The target is a cupin domain-containing protein from Roseobacteraceae.

Target sequence: MKPWIKTGLMVAALATAAMSAQARNVLIENGPDGHPIVTPMPATSVDEIPDIGGLPNKRFLYGTIGGIESAVNVRFGRVEPYGYIAEHEGNSNYVLYVVRGSGSLVNTDGEGNEVSRYEFSAGDVITFRPYTMHYWENGGEVWEFIGVEQRDAQ

Starting minibinder sequence: PTIIEEMENQTLESALRRMRRLLGRLGKDDAMKELEKFVANPSKENYEKIKKLGEKVAGEIKSEKKRELYEKFIKTILIHFEDIYKKQ

Predicted complex (target, then binder):
């Protein structure tokens, strides 16, 4: 197979896979007759988050993909290769599931100094208690995660 | 609220918590109390006062690393209230 043909086929395959991977958003609730119906919802999206607490991120996208009112928010995060998420802490319990990729979770003293480290990979579940200071270093592949964030009670 | 609005609120909250830790370790609790008074009741007059206090405190921090963190946190906090300054 000629080199340019292999290259063209590989590009076409990647584009096709990306187009076919678009997720849909649906709501299931009982209709007026008391039976469940499927309602299409607007697609979820992410936004680039340029900083946390005045410290810059690099190539970090984040958004809300769902939730349970008064209980949890469901978040989706994506960090491009060699990106990072600046040192921060959350103010609630947060469960993070690594959808794909691998990298480093670096726990700190709040001044950027490492106190412990965890090398994460796809399938990992990481639970943060409130006010645990950390930053993230991504490696050479896309890292994606789902976060379940506890919401404040009324 | 949108995710951008939520992240902006988290950014202010995070900057304030980190500033409290930093100023506490530096023995500058009085400066932190003044900052908290401003955040609780912002005004154009108090905004200018906090900017001046912020510059004074930055000059008192000897560690370059801690001063750099302080500068980023105080800038983030002041930016959140910049609209008050521009509207008055």
């Amino acid at each position: 197979m000629k080199p340019w043909i292999k290259t063209g086929l590989m590009v076409a395959a990647l584009a096709t896979a990306a187009m076919s991977a678009q997720a849909r958003n649906v709501l299931i609730e009982n209709g007026p007759d008391g039976h469940p119906i499927v309602t299409p919802m607007p697609a979820t999206s992410v936004d680039e988050i340029p900083d946390i607490g005045g410290l810059p991120n690099k190539r970090f996208l984040y958004g809300t993909i769902g939730g349970i009112e008064s209980a949890v928010n469901v978040r989706f995060g994506r960090v491009e290769p060699y990106g990072y998420i600046a040192e921060h802490e959350g103010n609630s319990n947060y469960v993070l599931y690594v959808v794909r990729g691998s990298g480093s979770l670096v726990n700190t003293d709040g001044e950027g100094n490492e106190v412990s480290r965890y090398e994460f990979s796809a399938g990992d579940v990481i639970t943060f208690r409130p006010y645990t200071m950390h930053y993230w270093e991504n490696g050479g592949e896309v890292w994606e995660f789902i976060g379940v964030e506890q919401r404040d009670a009324q | 609220p949108t995710i951008i609005e939520e992240m902006e609120n988290q950014t202010l909250e995070s900057a304030l918590r980190r500033m409290r830790r930093l100023l506490g370790r530096l023995g500058k609790d009085d400066a932190m109390k003044e900052l908290e008074k401003f955040v609780a009741n912002p005004s154009k007059e108090n905004y200018e006062k906090i900017k001046k206090l912020g510059e004074k405190v930055a000059g008192e921090i000897k560690s370059e690393k801690k001063r750099e963190l302080y500068e980023k946190f105080i800038k983030t906090i002041l930016i959140h209230f910049e609209d008050i300054y521009k509207k008055q």

All structures and binding effects described here are inferred by computation, not observed in experiments.

The first candidate, R21Y+L22R+R25Y in binder helix 1, is predicted to be harmful. In the parent sequence, R21 and R25 form salt bridges with the target's E89 and E111, while L22 only grazes E111. The candidate has no reliable pose. Tyrosine cannot supply the charge for either bridge, a plausible cause, though the three mutations cannot be judged separately.

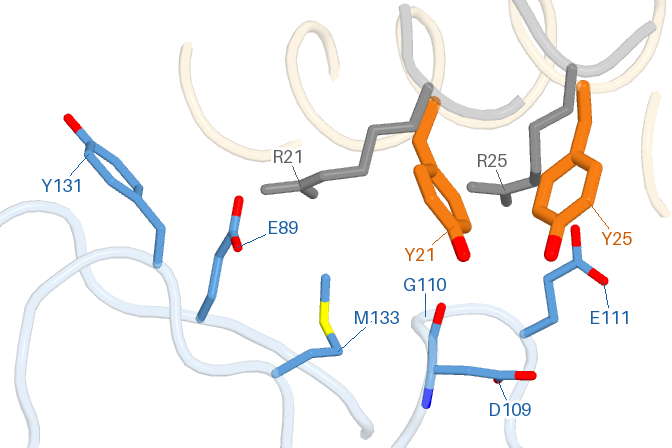
R21Y and R25Y, laid onto the parent's pose near E89, E111 and Y131, with old side chains gray, new ones orange and target residues blue. In every panel, a dashed line is a polar contact in that particular model; the discussion ignores those that don't recur across predictions.

R18F is predicted to be harmful. The binder's R18 pairs with the target's E87, hydrogen-bonds to the backbone of E87 and G110, and rests against M133. Phenylalanine offers bulk without charge or hydrogen-bond donors, which may be why the complex can no longer be modelled with confidence.

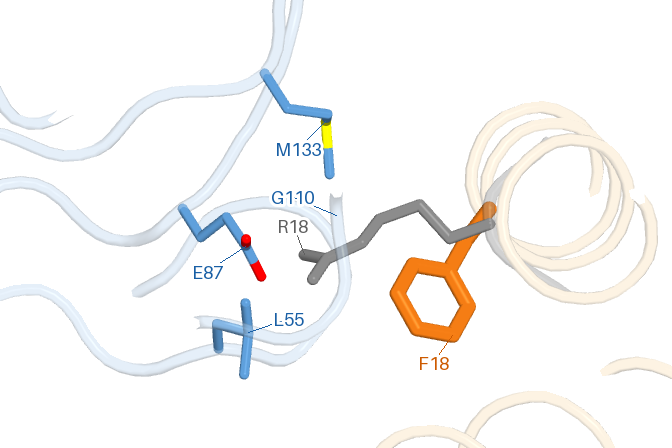
R18F with target residues L55, E87, G110 and M133.

The prediction for M7L is that it is helpful, and it becomes the parent sequence. In helix 1, M7 lies against the target's I49, I52 and Y62, and leucine keeps I49 and Y62. Elsewhere, the binder's R18 gains packing on G110 and R25 loses its bridge to E111. These contacts do not clearly explain the gain, although a less flexible side chain may suit this hydrophobic patch.

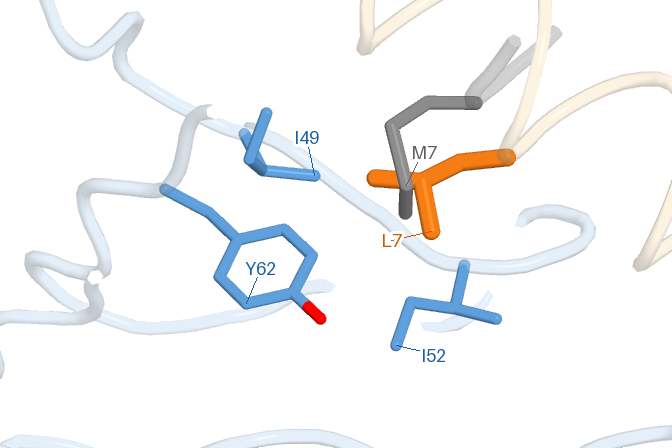
M7L with target residues I49, I52 and Y62.

L7M+E13R+S14A is predicted to be very harmful. It undoes the leucine beside the target's I49 and Y62, reverses the charge of E13, which hydrogen-bonds to the target's N91, and removes the S14 hydroxyl that bonds to the target's E89. No dependable pose emerges. The starting design docks with methionine, so the other mutations probably contribute, in unknown shares.

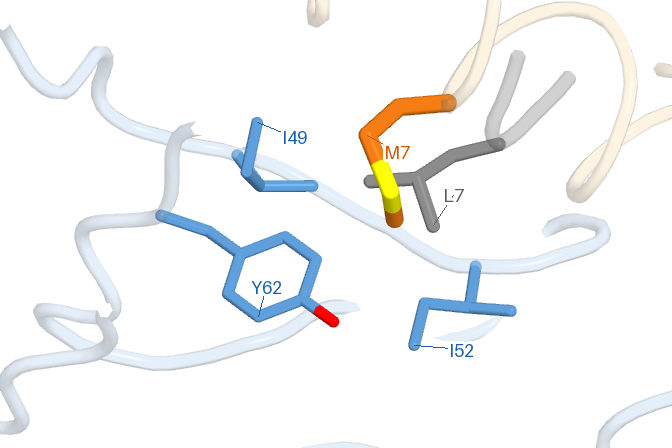
L7M with target residues I49, I52 and Y62.

For R17Y, the predicted effect is very harmful. The binder's R17 makes a salt bridge with the target's E89 while lying against Y131. Tyrosine could in principle pack against that ring but cannot balance the carboxylate. The candidate's placement is uncertain, suggesting that packing alone is insufficient here.

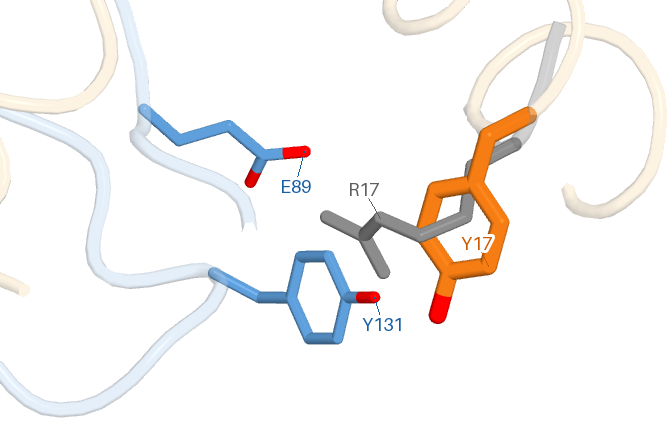
R17Y, laid onto the parent's pose, with target residues E89 and Y131.

K72T, in helix 4, is predicted to be harmless, leaving the design about level with the parent sequence, and is not kept. Lysine only brushes the target's E87, whereas threonine settles against G54 and L55 in a shifted pose. The binder's R18 regains its salt bridge and backbone bond with E87 but stops packing on G110, and K65 loses a bridge to E111. The gains and losses appear to cancel.

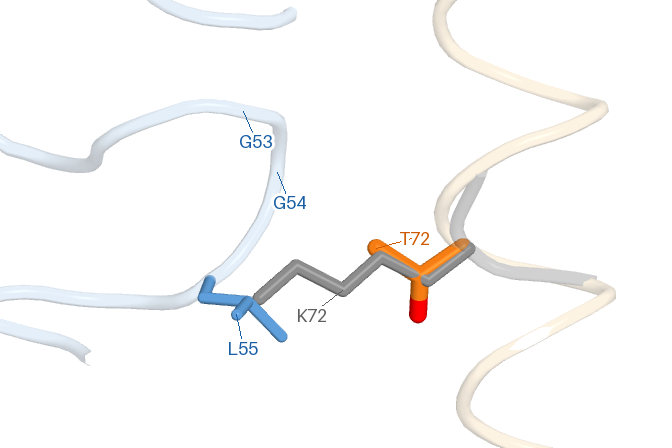
K72T, with the old binder laid onto the new pose, beside target residues G53, G54 and L55.

Together, E6G+E13A+R18Y are predicted to be very harmful. The binder's E6 bridges to the target's R75, albeit close to the like-charged E149. E13 bonds to N91, and R18 engages G110 and M133. The mutations remove all three charged groups, glycine may also loosen the helix, and no trustworthy pose remains. The damage cannot be assigned to any one of them.

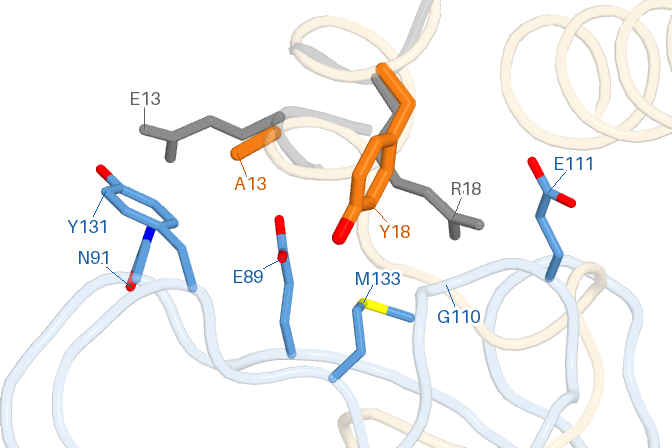
R18Y and E13A, laid onto the parent's pose, near target residues N91, G110 and M133.

I3Y is predicted to be very harmful as well. Near the start of helix 1, I3 nestles among the target's D47, Y62, G63 and R75. With tyrosine, the binder has no well-defined position on the target. A likely reading is that this niche fits a compact aliphatic side chain and cannot take a long aromatic one.

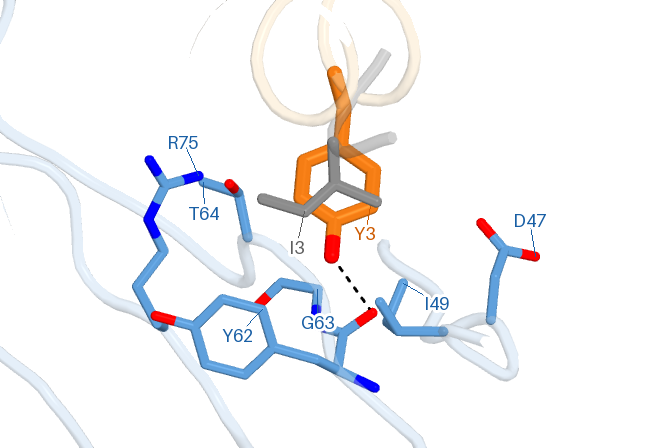
I3Y with target residues D47, Y62, G63 and R75.

The combination Q10S+R18K+L69V is predicted to be very harmful. In the parent sequence, Q10 and R18 hydrogen-bond to the target backbone at E89 and G110 respectively, and L69 in helix 4 leans on E111. Each replacement is shorter and may fall short of its partner, but without a reliable pose their individual effects are unresolved.

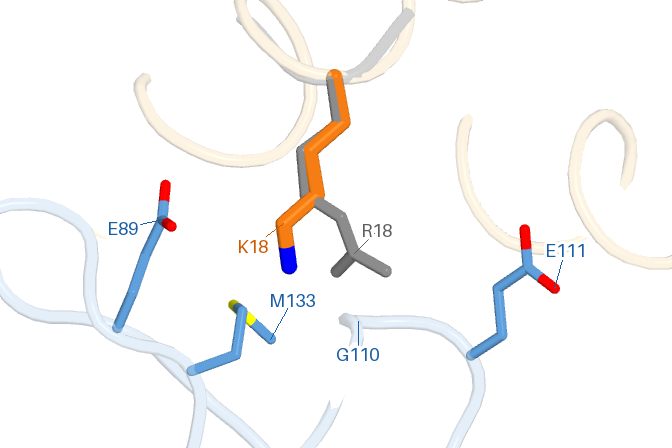
R18K, laid onto the parent's pose, with target residues E89, G110, E111 and M133.

On its own, R18K is predicted to be harmful. Lysine retains the charge but loses the backbone bond and packing at the target's G110, and only skims M133. Taken with the phenylalanine result, this suggests that the site needs arginine's reach and flat, hydrogen-bonding guanidinium group, and that neither charge nor bulk is enough.

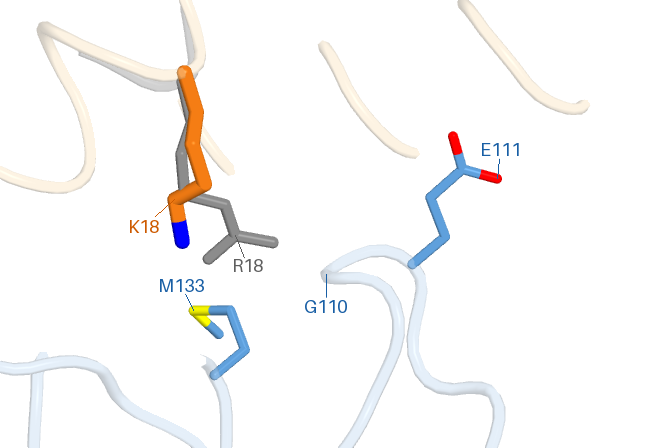
R18K with target residues G110, E111 and M133.

A very harmful effect is predicted for Q10Y. The binder's glutamine hydrogen-bonds to the backbone of the target's E89, and with tyrosine the docking becomes uncertain. A rigid ring probably cannot reproduce the amide's bond and may crowd this loop.

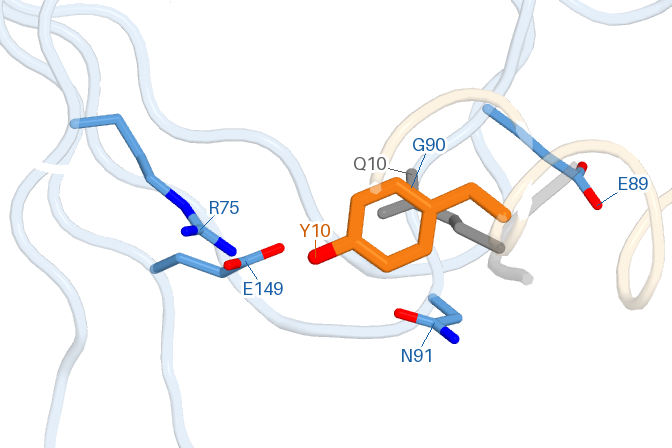
Q10Y with target residues R75, E89, G90, N91 and E149.

Y70F+I79L+H80V is predicted to be helpful, and all three mutations enter the parent sequence. None of the original helix 4 residues touches the target consistently. Afterwards F70 still does not, while L79 lightly meets the target's G53 and G54, and V80 grazes G53. The binder's K65 loses its bridge to E111. Such faint contacts explain little. Better packing within the binder is possible, but no single mutation can be credited.

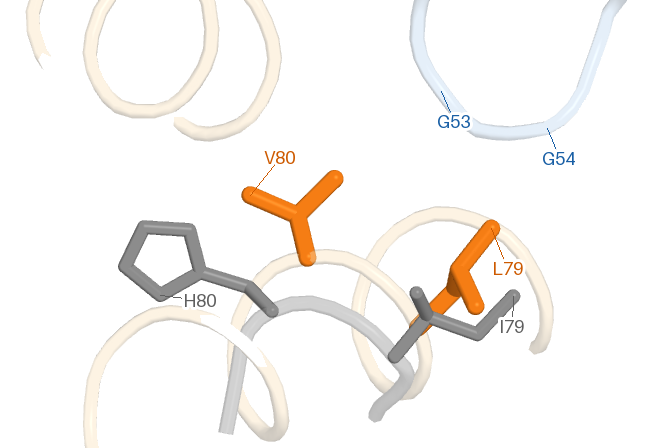
I79L and H80V with target residues G53 and G54.

T76I is predicted to be very helpful and is carried forward. Threonine in helix 4 hardly reaches the target's G53, whereas isoleucine packs against L55. Helix 1 also gains contacts, with I4 meeting the target's P50, and L7 and T11 meeting I52. Replacing a hydroxyl with a larger nonpolar group seems to seat both helices better against this hydrophobic loop.

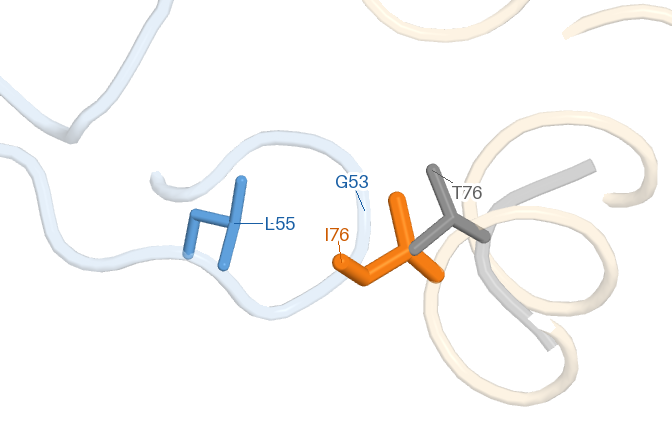
T76I with target residues G53 and L55.

E13Q is predicted to be harmless, with no real change, and is not adopted. The binder's glutamate hydrogen-bonds to and packs against the target's N91, while glutamine makes no lasting contact. That interaction, and the charge at this position, therefore appear dispensable.

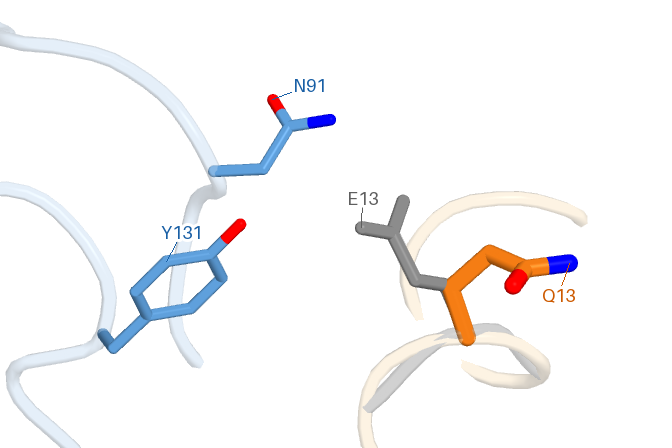
E13Q with target residues N91 and Y131.

R25L is predicted to be very harmful. In the current parent sequence R25 again bridges to the target's E111, and leucine finds no steady partner. Although the binder's I3 picks up R75, the packing of I4 on P50 and of L7 and T11 on I52 disappears. The bridge may help hold helix 1 in place along its length. It also dropped out with M7L, when the design improved, so its loss may not be the whole explanation.

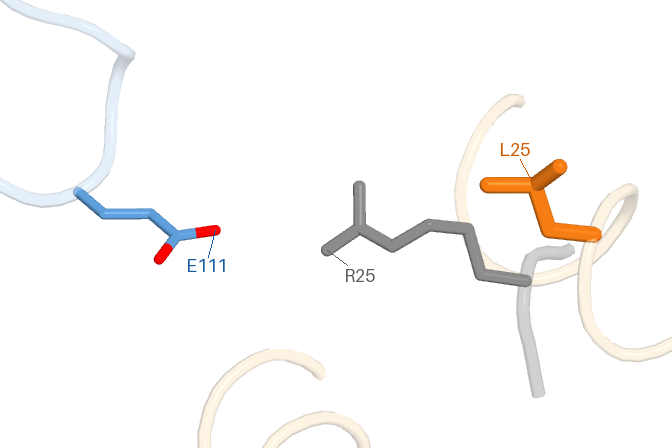
R25L with target residue E111.

The best design overall carries M7L+Y70F+T76I+I79L+H80V. It is predicted to be far better than the starting design, with a confidently modelled interface.

Final sequence: PTIIEELENQTLESALRRMRRLLGRLGKDDAMKELEKFVANPSKENYEKIKKLGEKVAGEIKSEKKRELFEKFIKIILLVFEDIYKKQ

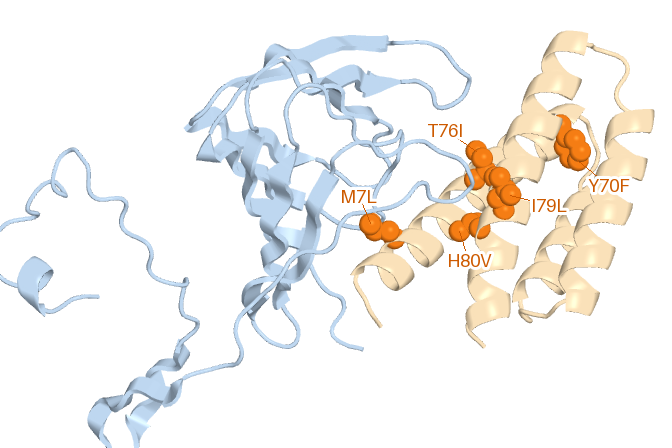
The final complex, with the target pale blue, the binder pale orange and side chains that differ from the start as orange spheres.

Against this target, the predictions favor aliphatic side chains around Y62 and the loop from I49 to L55. On the binder, that means isoleucine at 3 against Y62, leucine at 7 against I49, I52 and Y62, and isoleucine at 76 against L55, the clearest single gain. I4 and T11 extend this packing. F70, L79 and V80 are supported only as a group.

Along the rest of helix 1, the predictions favor arginines facing the target's acidic loops: R17 at E89 and Y131, R18 at E87, G110 and M133, and R25 at E111. Glutamine at 10, beside E89, is also worth keeping. The binder's E6, S14, R21 and L69 were changed only in combinations, so their individual importance is unsettled, while positions 13 and 72 each tolerate the one substitution tested alone. The changes to avoid are aromatic rings at 3, 10, 17 and 18, lysine at 18, and leucine in place of the charge at 25.